The target is a bacterial protein containing a type 2 region 4 domain of the RNA polymerase sigma factor 70 family. Its binding site is almost entirely helical, with leucine-rich hydrophobic surface beside basic side chains.

Target sequence: MLARVRRVIEEELTDRQRQALVLLGLQDMPMEDAARKLKTNRNALYKLLHDARLRLRTRLALEDISPHEVLAMFEQK

The starting binder is a nanobody: QVQLQESGGGLVQAGGSLRLSCAASGRTFSIYEMGWFRQAPGKEREFVAAVEWSSGNTYNADSVKGRFTISRDNAKNTVSLQMNSLKPEDTAVYYCAANSGGLGYIFGEEYWGQGTQVTVSS

Numbering runs sequentially along each chain, without an antibody numbering scheme. Every structure, and every gain, loss or tie described here, is a computed estimate and has not been measured. Each candidate is made by mutating the working design, the best nanobody so far, and is compared with it.

## Candidate 1: F107S

Phe107, in the nanobody's CDR3 loop, rests against the target's Leu56, Leu60, Val70 and Leu71. With serine there, the candidate ranks far lower and has no reliable pose. A small polar side chain probably leaves this hydrophobic pocket unfilled.

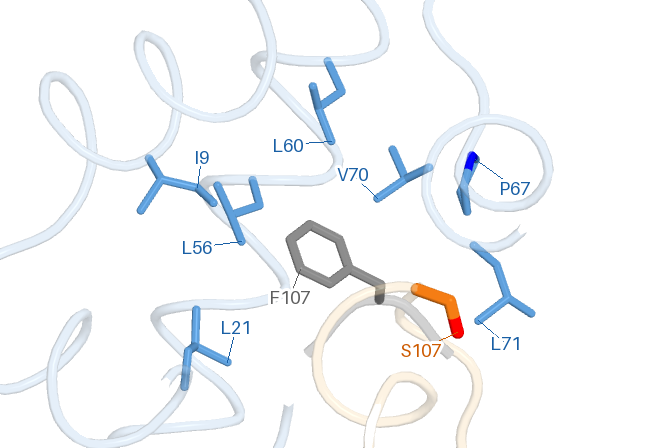
F107S near target Leu56, Leu60, Val70 and Leu71, with the old side chain gray, the new one orange and target residues blue. These views use one predicted model apiece and draw its polar contacts as dashes; the discussion ignores those that don't recur across predictions.

## Candidate 2: Y105S

CDR3's Tyr105 lies against target Leu24, Met31 and Leu49, and its backbone hydrogen-bonds to Arg53. Predicted binding is weaker with serine, and the pose is uncertain. Serine likely cannot cover this nonpolar patch.

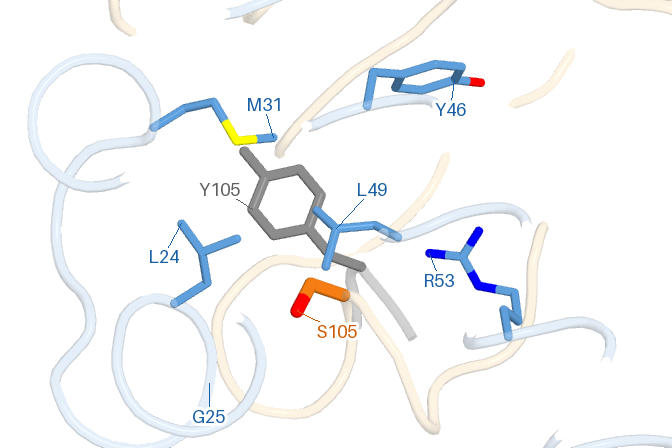
Y105S with target Leu24, Met31, Leu49 and Arg53.

## Candidate 3: G102Q/Y105L

This pair replaces Tyr105 again, along with CDR3's Gly102, which grazes target Leu24 and Gly25. The candidate is predicted to bind much more weakly, with no dependable placement. Losing the ring or crowding the loop could each be responsible.

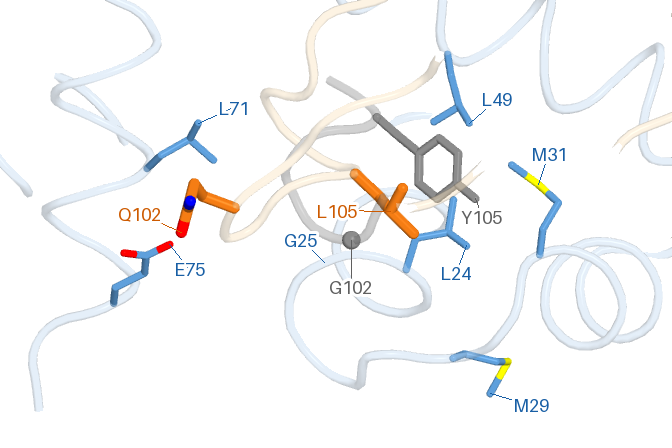
G102Q/Y105L laid onto the earlier design's pose, near target Leu24, Gly25, Met31 and Leu49.

## Candidate 4: F107P

Proline takes the place of Phe107 in the target's leucine-lined pocket. This candidate ranks far lower, and its position is unresolved. Proline has little reach and may also distort the loop.

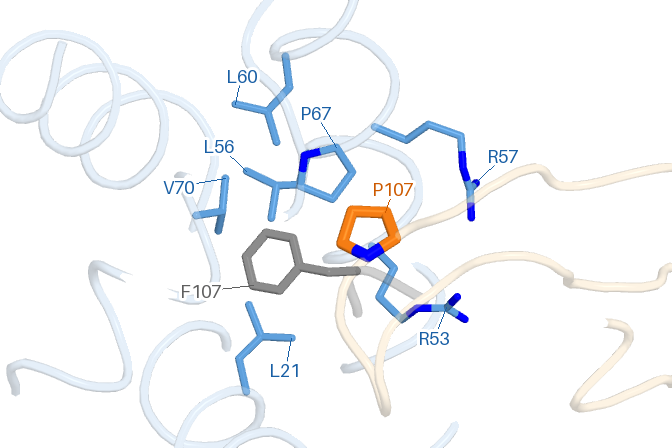
F107P with target Leu56, Leu60 and Val70.

## Candidate 5: E110P

Glu110, late in CDR3, leans on the target's Arg53. With proline, predicted binding is about the same. Pro110 keeps that contact, while binder Gly104 and Gly108 lose their backbone hydrogen bonds to Arg53 and Phe47 leaves target Asn43. The glutamate appears dispensable, but the working design stays.

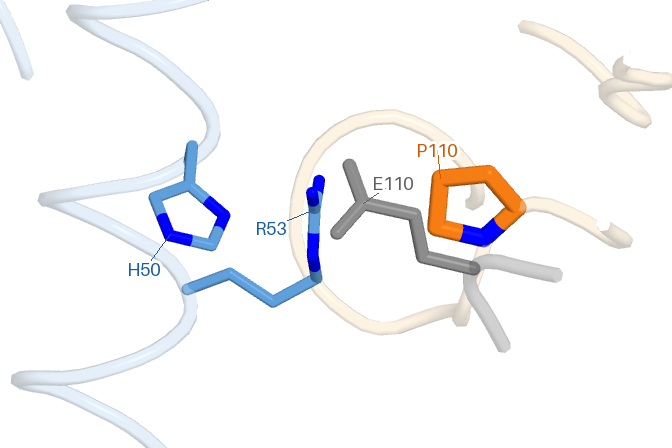
E110P with target His50 and Arg53.

## Candidate 6: G104A

The backbone of CDR3's Gly104 hydrogen-bonds to target Arg53. The alanine candidate ranks about level and is not kept. Ala104 only brushes target Leu71. Binder Leu103 and Tyr105 gain contacts while Ile106 and Gly108 lose some, so the shifts may cancel.

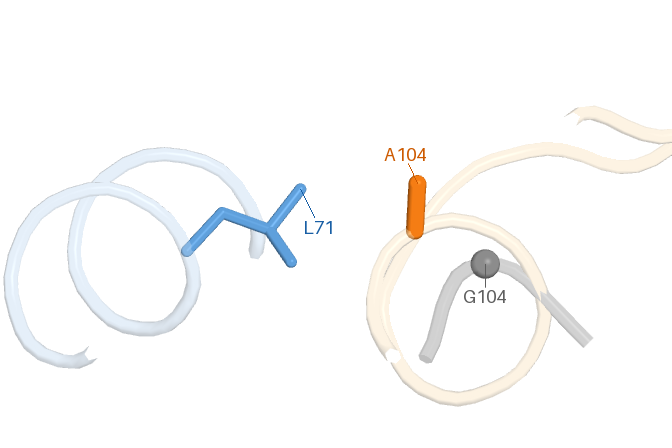
G104A beside target Leu71.

## Candidate 7: E110Q

Glu110, lying against target Arg53, becomes its neutral amide. Predicted binding is weaker, although Gln110 keeps the contact and adds a hydrogen bond, and binder Tyr105 reaches target Tyr46. The contacts do not explain this, nor does lost charge alone, since proline is tolerated.

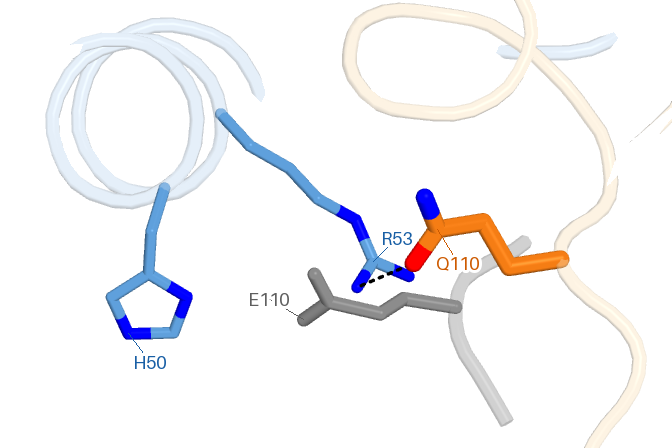
E110Q with target His50 and Arg53.

## Candidate 8: F107L

Leucine replaces Phe107, keeping a hydrophobic side chain opposite target Leu56, Leu60, Val70 and Leu71. The candidate ranks far lower and cannot be placed reliably. The pocket seems to need the ring's size and flat shape as well as its hydrophobicity.

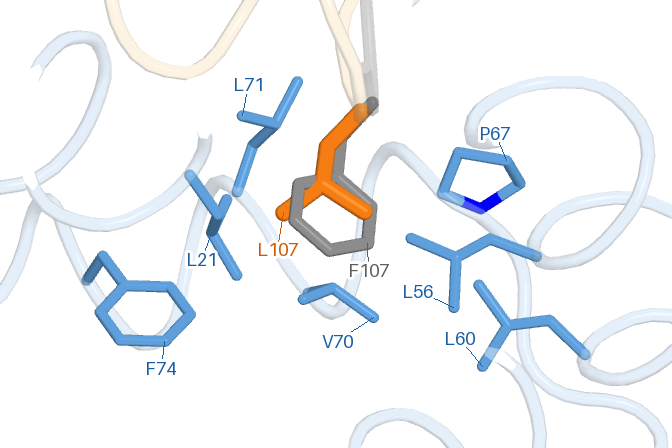
F107L with target Leu56, Leu60, Val70 and Leu71.

## Candidate 9: S54R/E109D

Ser54 in CDR2 has no lasting target contact, and Glu109 in CDR3 only skims target Arg53 and Arg57. Predicted binding is essentially unchanged, and neither mutation is kept. Arg54 stays unengaged, while Asp109 touches and hydrogen-bonds to target His68, with no evident net benefit.

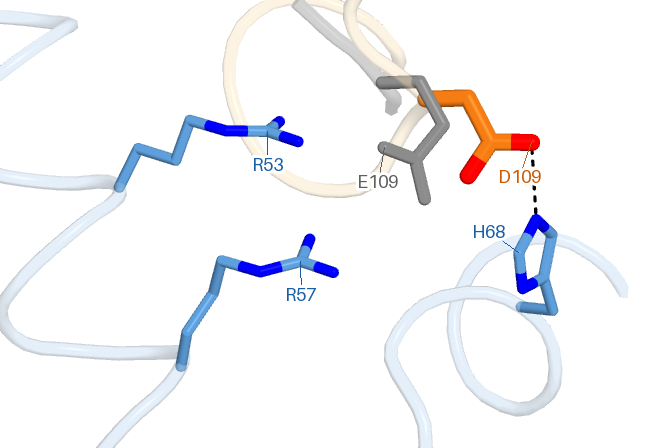
E109D with target Arg53, Arg57 and His68.

## Candidate 10: N99Y

Asn99, at the start of CDR3, makes no consistent contact with the target. With tyrosine, the candidate is predicted to bind more tightly and becomes the working design. Tyr99 settles against target Tyr46. The added aromatic contact probably outweighs the loss of binder Gly104's hydrogen bond to Arg53.

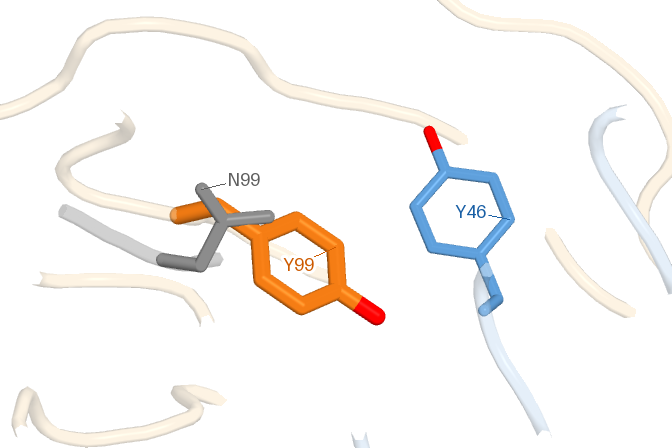
N99Y beside target Tyr46.

## Candidate 11: F107Y

Tyrosine adds a hydroxyl to Phe107, amid the target's Leu56, Leu60, Val70 and Leu71. Predicted binding is far weaker, and no trustworthy pose emerges. A snug nonpolar pocket may offer the hydroxyl neither room nor a partner.

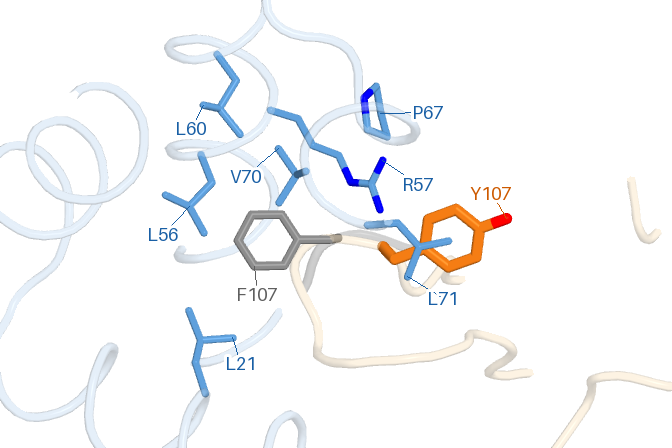
F107Y with target Leu56, Leu60, Val70 and Leu71.

## Candidate 12: E109V

In the current working design, Glu109 forms a salt bridge with target Arg57. Valine ranks far lower and leaves the pose in doubt. Removing an acid beside this basic surface is a plausible cause, as is β-branching in the loop.

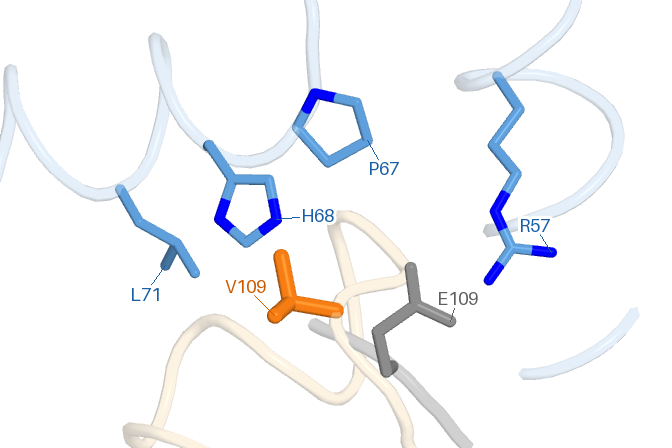
E109V with target Arg57 and His68.

## Candidate 13: G102I/L103V

In CDR3, Gly102 lightly touches target Leu24, Gly25 and Asp28, while Leu103 sits against Gly25 and Phe74. The pair is predicted to bind much more weakly, without a settled pose. Bulk at 102 or shorter reach at 103 could be the cause; the two are not separated.

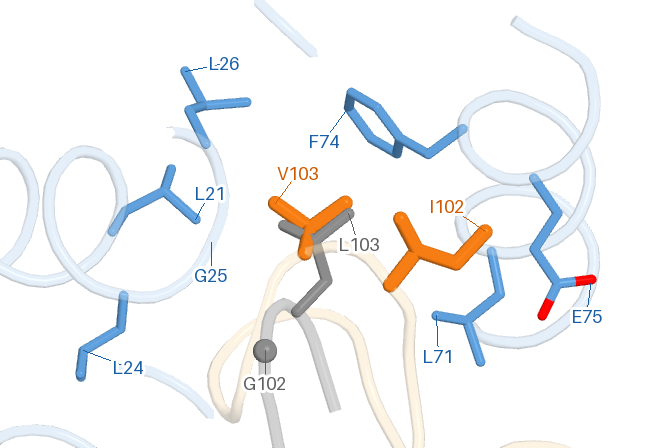
G102I/L103V with target Leu24, Gly25 and Phe74.

## Candidate 14: I106V/E109D

Two CDR3 side chains are shortened: Ile106, against target Leu21 and Leu49, and Glu109, paired with Arg57. The candidate ranks higher, and both mutations carry forward. Val106 contacts target Leu21, Ala52 and Leu56, Asp109 keeps the salt bridge, and binder Leu103 and Phe107 now reach Leu21. The loop may seat more closely, though neither mutation is tested alone.

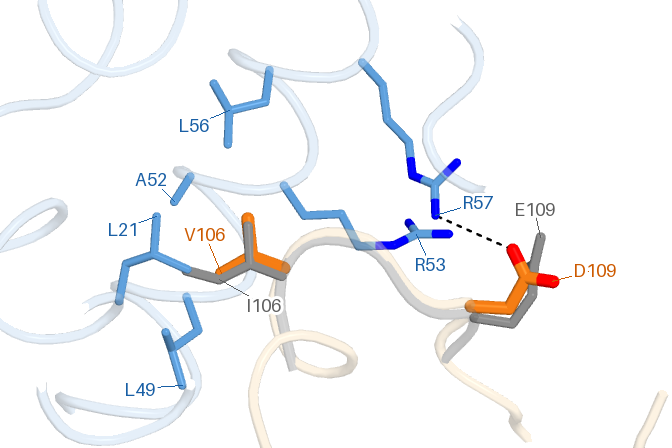
I106V/E109D with target Leu21, Ala52, Leu56 and Arg57.

## Candidate 15: F107T

Phe107 now contacts target Ile9, Leu21 and Pro67 as well, and its backbone bonds to Arg57. With threonine, predicted binding is far weaker and the placement unreliable. Like serine, it is probably too small and polar.

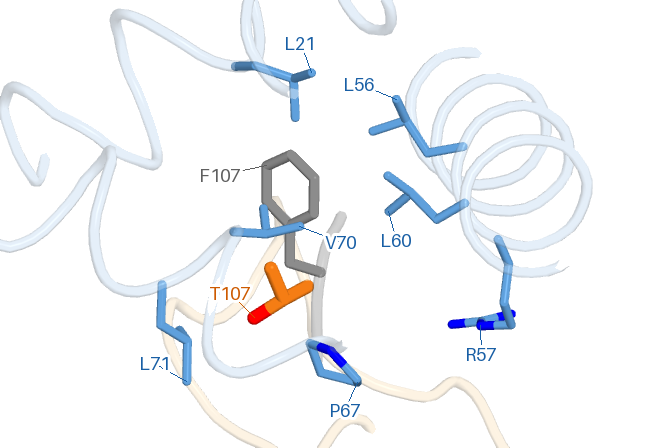
F107T with target Leu21, Leu56, Leu60, Pro67, Val70 and Leu71.

## Candidate 16: A50D

Ala50 in CDR2 sits at the edge of contact with target Arg42 and Tyr46. Aspartate makes predicted binding stronger and joins the working design. Asp50 forms a salt bridge with Arg42 and a hydrogen bond to Tyr46, taking both roles from binder Glu33. Binder Tyr99 also gains a hydrogen bond to Tyr46, and Tyr105 one to Arg53, while Glu110 loses its bond to target His50. The acid seems better placed at this position.

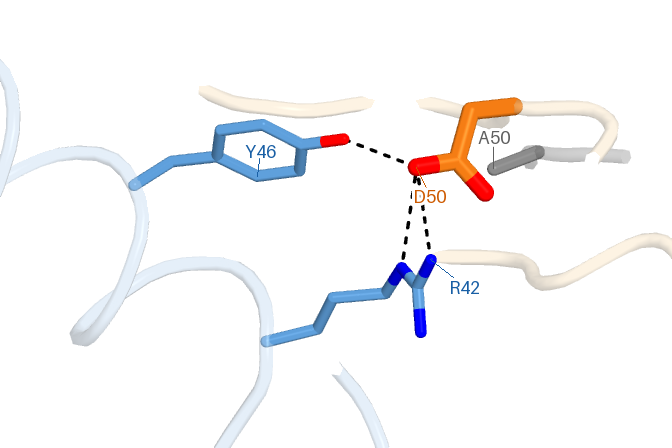
A50D with target Arg42 and Tyr46.

## Candidate 17: G108Y

CDR3's Gly108 hydrogen-bonds through its backbone to target Arg53 and Arg57. The tyrosine candidate ranks far lower, with no clear pose. Glycine may allow a close approach or backbone shape that a large side chain disturbs.

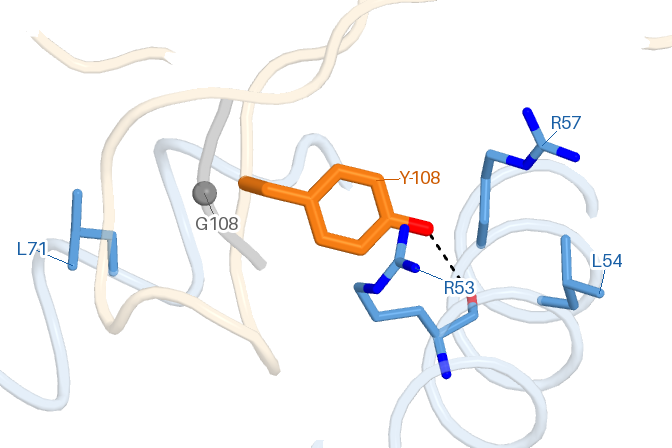
G108Y with target Arg53 and Arg57.

## Candidate 18: Y105R/G108Y

Gly108, bonded to the target's arginines, is replaced together with Tyr105, which covers target Leu24, Met31 and Leu49. Predicted binding is much weaker. Arg105 retains the tyrosine's contacts. Tyr108 meets target Pro67 and Leu71 and bonds to Arg53, but no longer to Arg57, and binder Tyr99 and Asp109 lose hydrogen bonds. G108Y alone is similarly costly, so the arginine's effect is unclear.

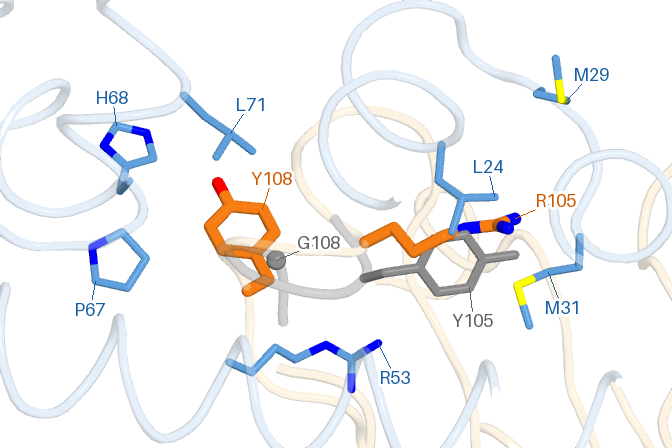
Y105R/G108Y with target Leu24, Met31, Arg53, Pro67 and Leu71.

## Candidate 19: D50A/L103I

Asp50, bonded to target Arg42 and Tyr46, reverts to alanine, while Leu103, against target Leu21, Gly25 and Phe74, becomes isoleucine. The candidate ranks lower. Ile103 keeps those contacts and adds Leu71. Ala50 makes only faint contact, binder Glu33 resumes its former role, and Tyr99 and Asp109 lose hydrogen bonds. Given candidate 16, the reversion is the likelier cause.

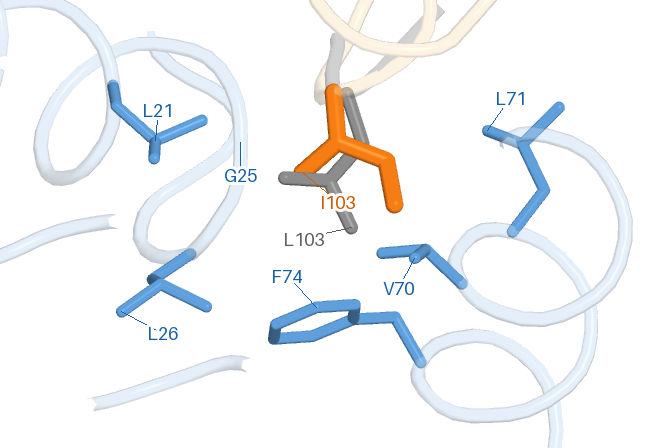
L103I with target Leu21, Gly25, Leu71 and Phe74.

## The final design and its target

The best design is candidate 16, carrying A50D/N99Y/I106V/E109D. It ranks far higher than the start, with moderate confidence in its modelled interface.

Final sequence: QVQLQESGGGLVQAGGSLRLSCAASGRTFSIYEMGWFRQAPGKEREFVADVEWSSGNTYNADSVKGRFTISRDNAKNTVSLQMNSLKPEDTAVYYCAAYSGGLGYVFGDEYWGQGTQVTVSS

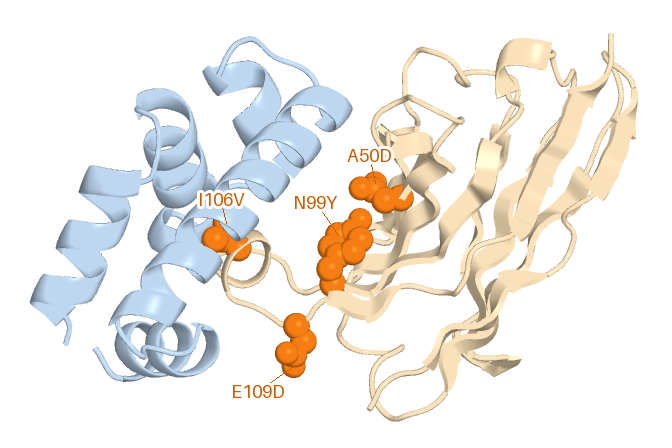
The final complex, with the target pale blue, the binder pale orange and side chains that differ from the start as orange spheres.

The predictions favor a hydrophobic CDR3 centered on Phe107, in the pocket formed by target Leu21, Leu56, Leu60, Pro67, Val70 and Leu71. Around it, the binder does best with a leucine-sized residue at 103, tyrosine at 105 and a compact valine at 106. Gly108 lets the backbone engage target Arg53 and Arg57, and position 109 prefers an acid, which in the final model bonds to target His68.

At target Arg42 and Tyr46, the predictions favor aspartate at binder position 50 and tyrosine at 99. The binder's Phe37, Phe47, Glu52 and Tyr59 support this patch, and its Glu44 pairs with target Lys47, though none of these is varied.

The changes to avoid, by these predictions, are any of the tested replacements for Phe107, bulk at 108, serine at 105, valine at 109 and glutamine at 110. Enlarging Gly102 is also suspect, although it is tried only alongside other mutations.